Biochemist: The target is a metal-sensitive transcriptional repressor from the Bacteroidota/Chlorobiota group, and the binder is an antibody Fv.

Target: MIPKDLTKDIKTRLQSIKGQVEGLIKMLDEGKDPEKILLQFKAAQKGLDKAHYLLLDEAYRKALAIKISETVEACPGIVVTKTA

Starting design: VH: EVKLHQSGAELVNPGASVKISCKAPGYSSTFRSAEWVKQRPGHGLEWIGEILIRRRDPNYNEKFKDKATFTADTSSNTAYMQLSSLTSDDSAVYYCAKNTLAYWGQGTTVTVSS VL: DIELTQSPSSMYASLGERVTITCKASQDINNNLNWFQQKPGKSPKTLIYHTKNLDDGVPSRFSGSGSGQDYSLIISSLEFEDMGIYYCLQIFDMDLTFGGGTKLELK

In silico complex, binder last:
């Protein structure tokens, strides 16, 4: 269902986030500067949000494609245009 | 192979701005985020940042946050990078890419005249 | 920020030779390292993702290894088409960082 290239990209980002979370645990164990821990924490949150966006974008595109297909079946002659 | 198409070479004066476009082929490619990379002649590669195209949500490398501005036009499936206050250090080839640098544009050469 | 130090910065090698290029990270990056090849006049191309996985269409003479801070790209038997510049890239954090590059030239 999810395109192969998208799956690979999302997995790459999730693997990065996994490493960042492991790094956060290590920083806490070592008593690192809270300001540096917060920066790393924020980076992981932004990374996860971006990975989540990529999946939402695919869901949006699939939903739009279904609606266009239904319209073409009901009204032959409608010009189908690329969606962004 | 899926390729991104970038706007043509630019020769610009110091202090000016330039805007580089990056477009995916309309029928064969999905363009969800754009990534930008700088390469100076004889130097390595530097990651400038990324923009989520539909959300128009940029993330900049700290080194470039005062130099580069990302925008996007979802209706035309096009991402843009504007470089401001150009100096000779900004003379470089600029690439756009997608899918964590898996697919690249052909590059856009920017030359800042002295 | 995560720094990547590539070695060597340039090298000469003969056809058929085994070539090893190294990339050292300033911290543990948990195998989040990719390798790219850039041939003269071309855009960069992915060779290896996640330390050791060959990208589609990459010849089997290329391989990757490493863990923690220390990573290597290996070309088992150099071919003429392998000339160019090789870059490592860390993908551990969202502010991606390239190594300085290794220029590979024929002897």
């Amino acid at each position: 269902m999810i395109p192969k290239d998208l799956t690979k990209d999302i997995k790459t980002r999730l693997q990065s986030i996994k490493g960042q979370v492991e790094g956060l645990i290590k920083m806490l164990d070592e008593g690192k500067d809270p300001e540096k821990i917060l920066l790393q924490f924020k980076a992981a949150q932004k990374g996860l949000d971006k990975a989540h966006y990529l999946l939402l974008d695919e869901a949006y595109r699939k939903a739009l494609a279904i609606k266009i297909s239904e319209t073409v079946e009901a009204c032959p002659g409608i010009v189908v245009t690329k969606t962004a | 192979e899926v390729k991104l198409h970038q706007s043509g070479a630019e020769l610009v004066n110091p202090g000016a701005s330039v805007k580089i476009s990056c477009k995916a082929p309309g029928y064969s490619s999905t363009f969800r985020s754009a990534e930008w990379v700088k390469q100076r002649p004889g130097h390595g590669l530097e990651w400038i940042g990324e923009i989520l195209i539909r959300r128009r949500d940029p993330n900049y490398n700290e080194k470039f946050k005062d130099k580069a501005t990302f925008t996007a036009d979802t209706s035309s499936n096009t991402a843009y990078m504007q470089l401001s206050s150009l100096t000779s250090d900004d003379s470089a080839v600029y690439y756009c890419a997608k899918n964590t640098l898996a697919y690249w544009g052909q590059g856009t050469t920017v030359t800042v005249s002295s | 920020d995560i720094e990547l130090t590539q070695s060597p910065s340039s090298m000469y090698a003969s056809l058929g030779e085994r070539v090893t290029i190294t990339c050292k990270a300033s911290q543990d990056i948990n195998n989040n390292l990719n390798w790219f090849q850039q041939k003269p006049g071309k855009s960069p191309k992915t060779l290896i993702y996640h330390t050791k996985n060959l990208d589609d269409g990459v010849p089997s003479r290329f391989s990757g290894s490493g863990s923690g801070q220390d990573y290597s790209l290996i070309i088992s038997s150099l071919e003429f088409e392998d000339m160019g510049i090789y870059y490592c890239l860390q993908i551990f954090d969202m502010d991606l960082t390239f190594g300085g590059g290794t220029k590979l030239e024929l002897k």

How does the antibody sit?

Structural biologist: All the structures and binding outcomes here are computed predictions, not measurements. Numbering runs sequentially along each chain; binder residues carry VH or VL, and unlabelled residues are the target's.

The site is mostly helical. VH Arg32, VH Arg54 and VH Arg55 meet acidic residues around Tyr53, while VH Glu50 pairs with Arg13 and Lys50. The third VH loop reaches Asp5, Asp9 and Thr12, and the VL loops lie along Gln15 to Glu22.

Biochemist: The first trial combines VH G26Y/Y27D/R54I with VL Y49F. What happens?

Structural biologist: VH Gly26 has no stable contact, VH Tyr27 grazes Lys82, and VL Tyr49 rests on Lys8. VH Arg54, near Arg61, pairs with Asp57, lies against Tyr60 and makes a backbone hydrogen bond to Tyr53. The set is predicted to be damaging. No reliable pose emerges, so blaming the removal of the Asp57 salt bridge is only a guess.

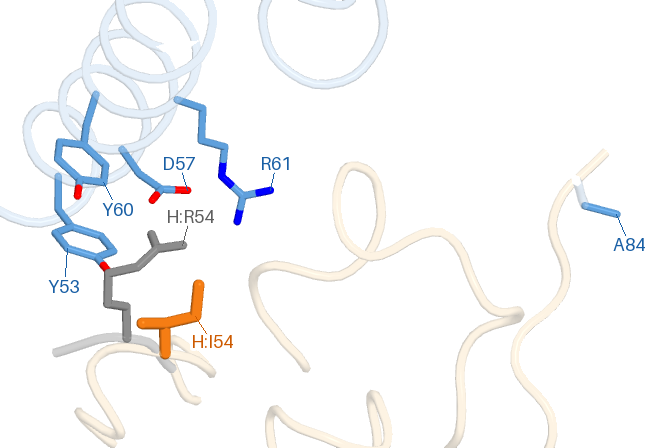
VH R54I near Tyr53, Asp57, Tyr60 and Arg61, with the old side chain gray, the new one orange and target residues blue. Only one of the repeated predictions is pictured each time, with dashes for its possible hydrogen bonds; the discussion ignores those that don't recur across predictions.

Biochemist: What about VH D57P/Y103F on the starting design?

Structural biologist: VH Asp57 sits near the similarly charged Asp49, and VH Tyr103 packs against and hydrogen-bonds to Asp5. The modelled interface deteriorates. Phenylalanine keeps the packing without the hydrogen bond, and proline finds no lasting partner. The missing hydroxyl or a stiffened loop may outweigh any relief from repulsion.

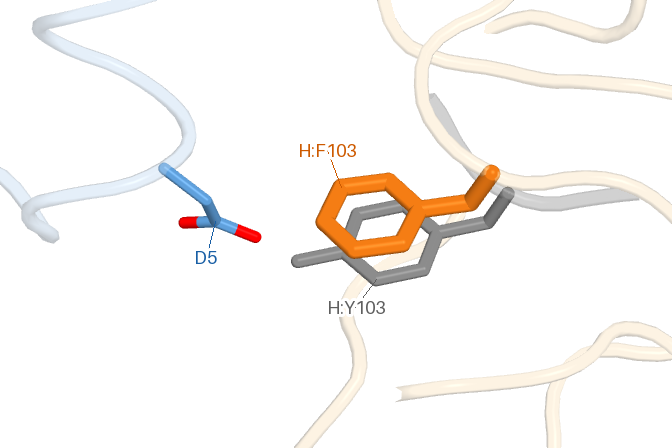
VH Y103F beside Asp5.

Biochemist: And VH R54K/N99Y?

Structural biologist: VH Arg54 engages Tyr53, Asp57 and Tyr60, while VH Asn99 leans on Asp9. The pair is predicted to be tolerated, without gain, so it is not kept. Lysine preserves the Asp57 salt bridge but loses the other two partners, and tyrosine spreads over Asp5, Leu6 and Asp9. Gains and losses may cancel.

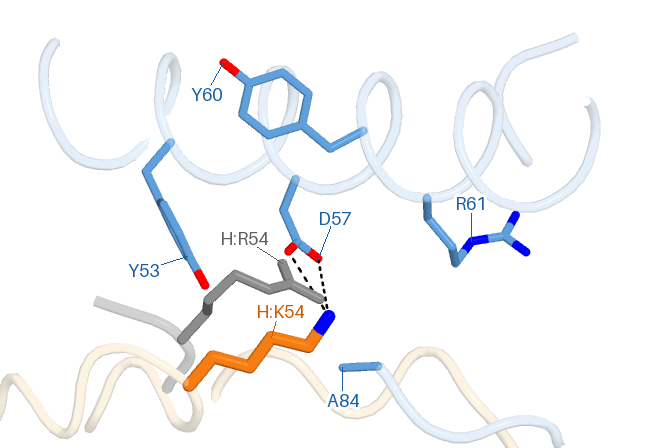
VH R54K with Tyr53, Asp57, Tyr60 and Arg61.

Biochemist: What does VH Y27W/L52I/I53L/N99Y do?

Structural biologist: VH Tyr27 and VH Ile53 only brush the target, VH Leu52 lies against Lys50 and Tyr53, and VH Asn99 meets Asp9. This variant is predicted to bind worse. VH Ile52 keeps its partners and VH Tyr99 spreads as before, but the other two make no stable contact. VH Arg32 also loses packing against Leu54 and Asp57, suggesting that the combination disturbs a neighbor's fit.

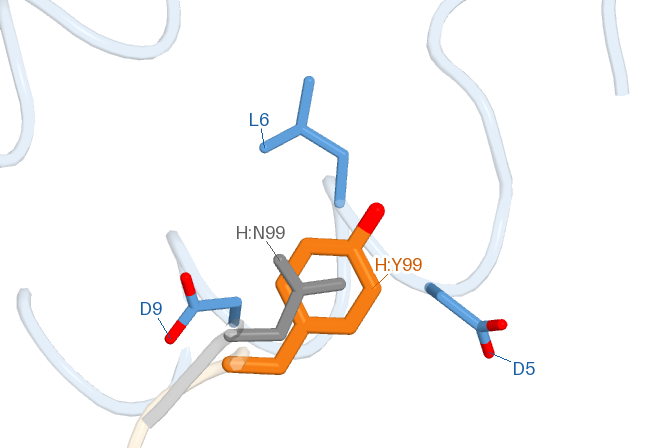
VH N99Y with Asp5, Leu6 and Asp9.

Biochemist: How does VL M94E fare?

Structural biologist: VL Met94, in the third VL loop, rests on Gly47. The mutation is predicted to be advantageous, giving the best design so far. Glutamate lies along Lys42, Ala43 and Lys46, forming a salt bridge with Lys46. An acid plausibly suits this lysine-rich patch, although contacts also shift elsewhere, including a new pairing of VL Asp56 with Lys8.

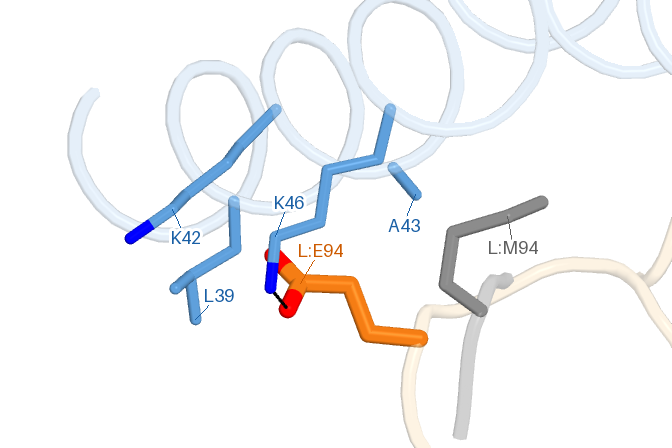
VL M94E near Lys42, Ala43 and Lys46, with the old binder laid onto the new pose.

Biochemist: On that background, what about VH A102F with VL N30Y?

Structural biologist: VH Ala102 has no regular partner. VL Asn30 hydrogen-bonds to Glu22 and the Gly19 backbone, and packs against Glu22 and Gly23. The modelled interface improves, and both mutations carry forward. VH Phe102 reaches Lys8, VL Tyr30 covers Gly19, Glu22 and Gly23, and VL Asn32 gains hydrogen bonds to the backbone of Gln15 and Ser16. Rings probably suit lysine's hydrocarbon stem and the helix surface that glycines expose, but neither mutation can be credited alone.

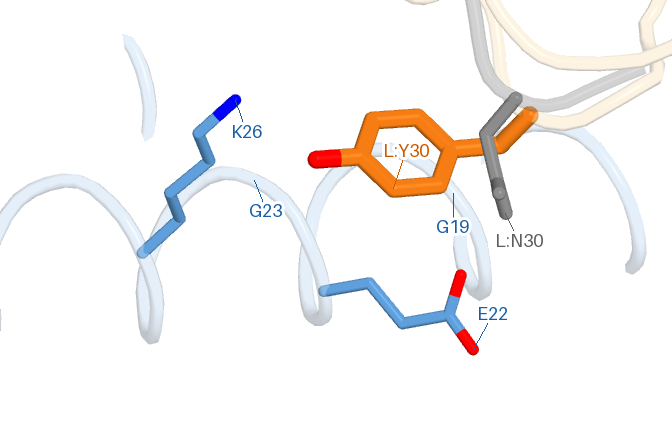
VL N30Y near Gly19, Glu22, Gly23 and Lys26, with the old binder laid onto the new pose.

Biochemist: Next comes VH I53V with VL D93T.

Structural biologist: VH Ile53 skims Tyr53, and VL Asp93 skims Gln20. Together the mutations are predicted to be damaging. Both faint contacts persist, and VL Glu94 even gains a salt bridge to Lys50, so the contacts do not explain this result.

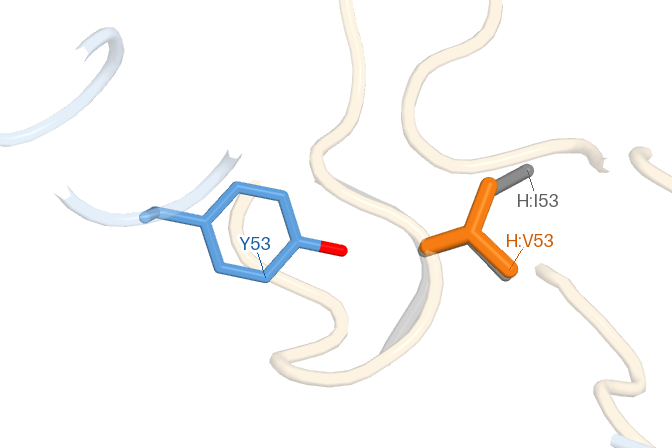
VH I53V beside Tyr53.

Biochemist: What follows from VH R32Y/N99A/T100S with VL I91L?

Structural biologist: VH Arg32 touches Leu6, Tyr53 and Leu54 and pairs with Asp57 and Glu58, close to the positive Arg61. VH Asn99 meets Asp9, VH Thr100 meets Asp9 and Thr12, and VL Ile91 makes a backbone hydrogen bond to Ser16. The variant is predicted to bind better and becomes the best design so far.

VH Tyr32 packs against Leu6, Asp57, Glu58 and Arg61 and hydrogen-bonds to Glu58. VH Ala99 touches Asp5 and Asp9, the other two replacements preserve their contacts, and VH Thr30 gains Pro3 and Asp5. The loops may settle more comfortably, though no single cause is isolated.

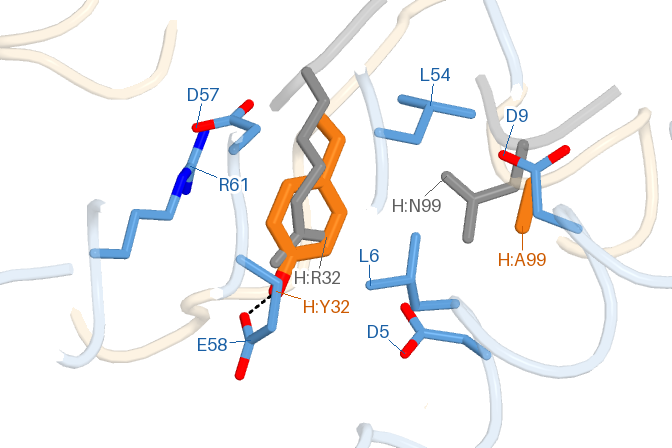
VH R32Y/N99A among Asp5, Leu6, Asp9, Asp57, Glu58 and Arg61.

Biochemist: And VH Y32K/R55K with VL F92Y/E94M?

Structural biologist: VH Tyr32 sits as just described, and VH Arg55 holds Asp49 and Tyr53. VL Phe92 covers Gly19 and Gln20, while VL Glu94 pairs with Lys46 and Lys50. Predicted binding is about the same. The salt bridges to Asp49 and those lysines go, but VH Lys32 pairs with Asp57 and Glu58, and VL Tyr92 hydrogen-bonds to Gln40. These may compensate; neither VH Tyr32 nor VL Glu94 looks indispensable.

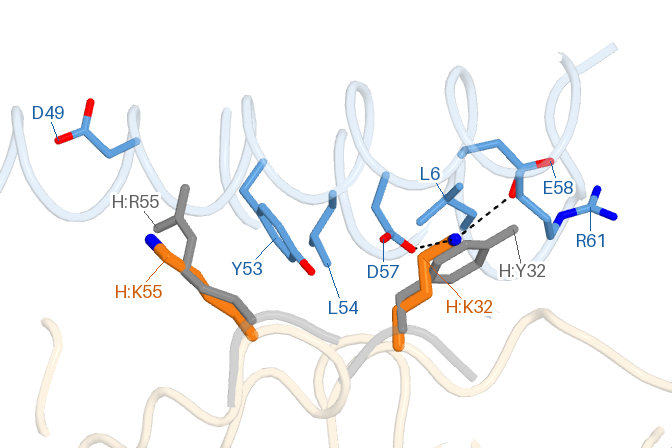
VH Y32K/R55K with Leu6, Asp49, Tyr53, Asp57, Glu58 and Arg61.

Biochemist: What does VL F92Y do alone?

Structural biologist: VL Phe92 has that packing plus a backbone hydrogen bond to Gln20. The mutation is predicted to be tolerated, but is not kept. Tyrosine retains these contacts and adds the Gln40 bond, while VH Thr30 loses Pro3 and Asp5. The new bond may be offset, or simply worth little.

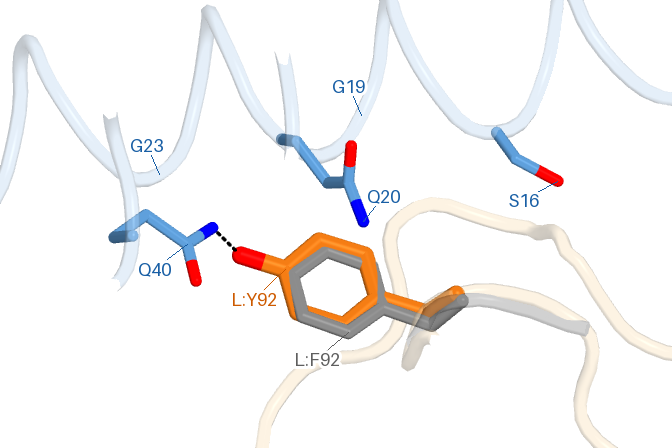
VL F92Y with Gly19, Gln20 and Gln40.

Biochemist: How about VH Y27R/S28Y/L52R/S100G?

Structural biologist: VH Tyr27 and VH Ser28 graze the target's tail. VH Leu52 nestles against Lys50, Tyr53 and Leu54, and VH Ser100 hydrogen-bonds to Asp9 and touches Thr12. Here the modelled interface deteriorates. The first two positions stay peripheral, VH Arg52 retains only Lys50, VH Gly100 hardly reaches Asp9, and VH Arg55 loses Asp49. Lost hydrophobic packing and the missing hydroxyl are plausible causes.

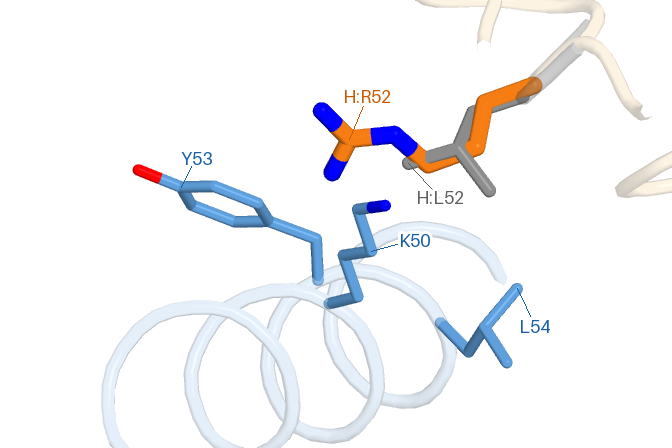
VH L52R with Lys50, Tyr53 and Leu54.

Biochemist: And VL D93N?

Structural biologist: VL Asp93 only brushes Gln20. The modelled interface is about as good as before. Asparagine makes the same glancing contact, so the charge probably matters little here.

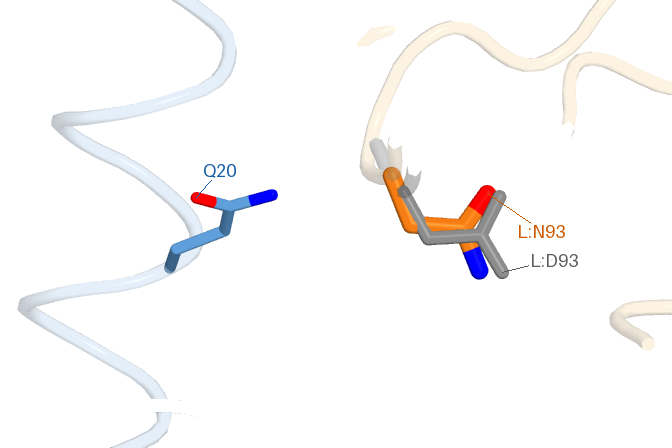
VL D93N beside Gln20.

Biochemist: What happens with VL D55E?

Structural biologist: VL Asp55, in the second VL loop, forms a salt bridge with Lys8. The longer acid is predicted to be tolerated, with no advantage. It keeps that bridge, while VL Asp56 loses its own to Lys8 and VH Tyr103 gains a hydrogen bond there. Either acid seems able to serve.

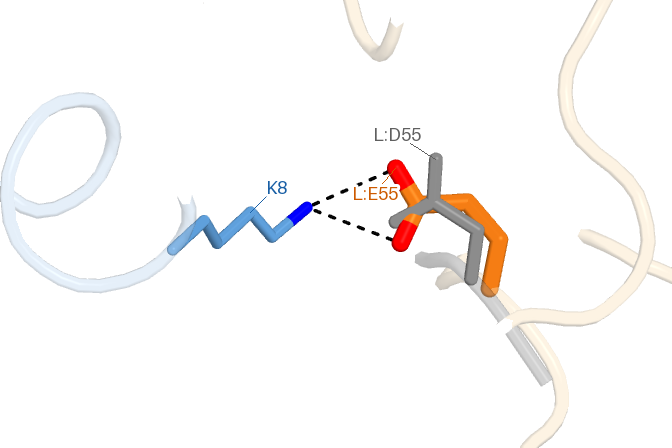
VL D55E beside Lys8.

Biochemist: And VH E50D with VL D56T/F92L/D93N?

Structural biologist: VH Glu50 pairs with Arg13 and Lys50, and VL Asp56 with Lys4 and Lys8. VL Phe92 covers Gly19 and Gln20, and VL Asp93 skims Gln20. This design is predicted to bind worse. VL Leu92 and VL Asn93 preserve their contacts, but both sets of salt bridges vanish, which is the likely cost. Threonine has no charge, and aspartate seems too short to replace VH Glu50.

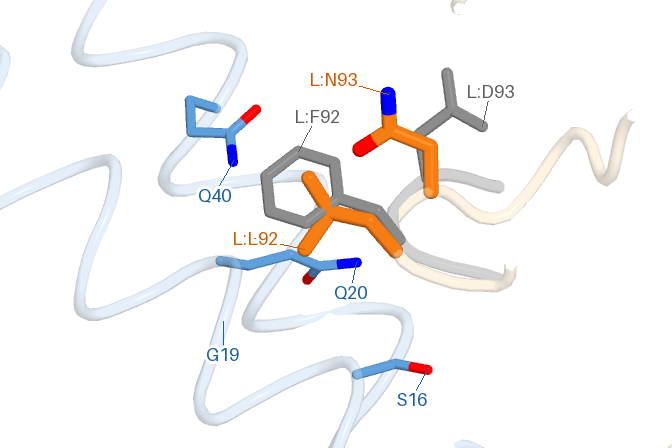
VL F92L/D93N with Ser16, Gly19, Gln20 and Gln40.

Biochemist: What about VH R55K alone?

Structural biologist: VH Arg55 pairs with Asp49 and meets Tyr53 through packing and a backbone hydrogen bond. Predicted binding hardly changes. Lysine keeps both Tyr53 contacts but loses Asp49, suggesting that this salt bridge is dispensable.

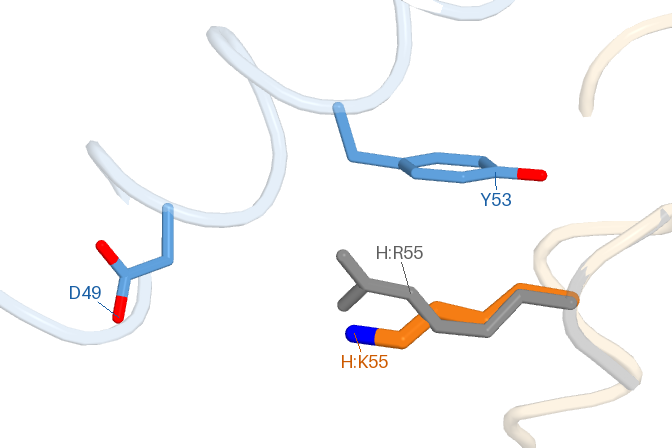
VH R55K with Asp49 and Tyr53.

Biochemist: And VH R55K together with VL D93N?

Structural biologist: Again, VH Arg55 holds Asp49 and Tyr53, and VL Asp93 grazes Gln20. The combination is predicted to be tolerated, and is not adopted. Lysine retains Tyr53 without Asp49, and asparagine remains marginal, so the mutations appear to act independently.

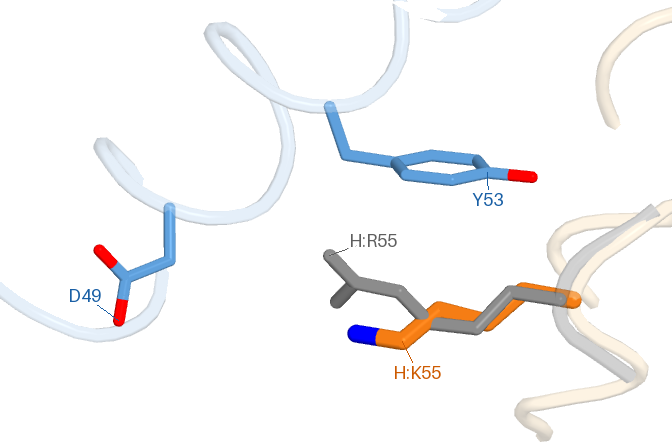
VH R55K, from the paired mutations, beside Asp49 and Tyr53.

Biochemist: Which design is best overall?

Structural biologist: The one carrying VH R32Y/N99A/T100S/A102F and VL N30Y/I91L/M94E. It is predicted to bind far better than the start, with a confidently modelled interface.

Final design: VH: EVKLHQSGAELVNPGASVKISCKAPGYSSTFYSAEWVKQRPGHGLEWIGEILIRRRDPNYNEKFKDKATFTADTSSNTAYMQLSSLTSDDSAVYYCAKASLFYWGQGTTVTVSS VL: DIELTQSPSSMYASLGERVTITCKASQDIYNNLNWFQQKPGKSPKTLIYHTKNLDDGVPSRFSGSGSGQDYSLIISSLEFEDMGIYYCLQLFDEDLTFGGGTKLELK

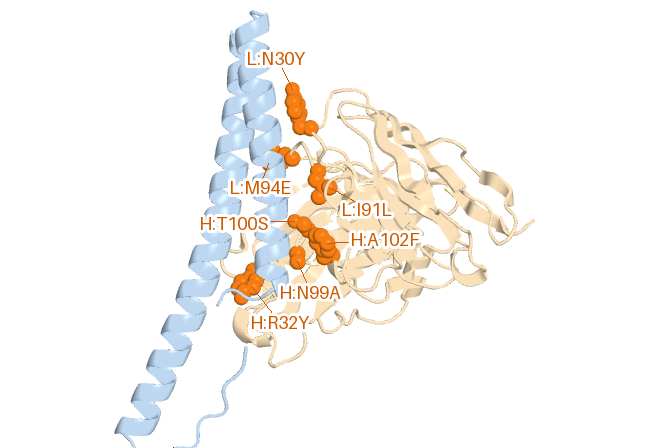
The final complex, with the target pale blue, the binder pale orange and side chains that differ from the start as orange spheres.

Biochemist: So what does this target want from a binder?

Structural biologist: The predictions favor acids that reach its basic residues: VH Glu50 for Arg13 and Lys50, VL Asp56 for Lys4 and Lys8, and either acid at VL position 55. VL Glu94 near Lys46 is the only gain isolated to one mutation, although its reversal is tolerated alongside other changes.

They also favor, in combinations, rings against the helices: VL Tyr30 over Gly19 and Gly23, VH Phe102 on Lys8, and VH Tyr32 between Leu6 and Arg61. VH Leu52 supplies hydrophobic packing around Tyr53, while VH Ala99 and a small hydroxyl residue at VH position 100 fit beside Asp9.

Lysine at VH position 55, tyrosine at VL position 92 and asparagine at VL position 93 make little difference. The predictions discourage shortening VH Glu50, removing the charge of VH Arg54 or VL Asp56, replacing VH Leu52 with arginine, and stripping the hydroxyl from VH Ser100, though each warning comes from a trial with several mutations.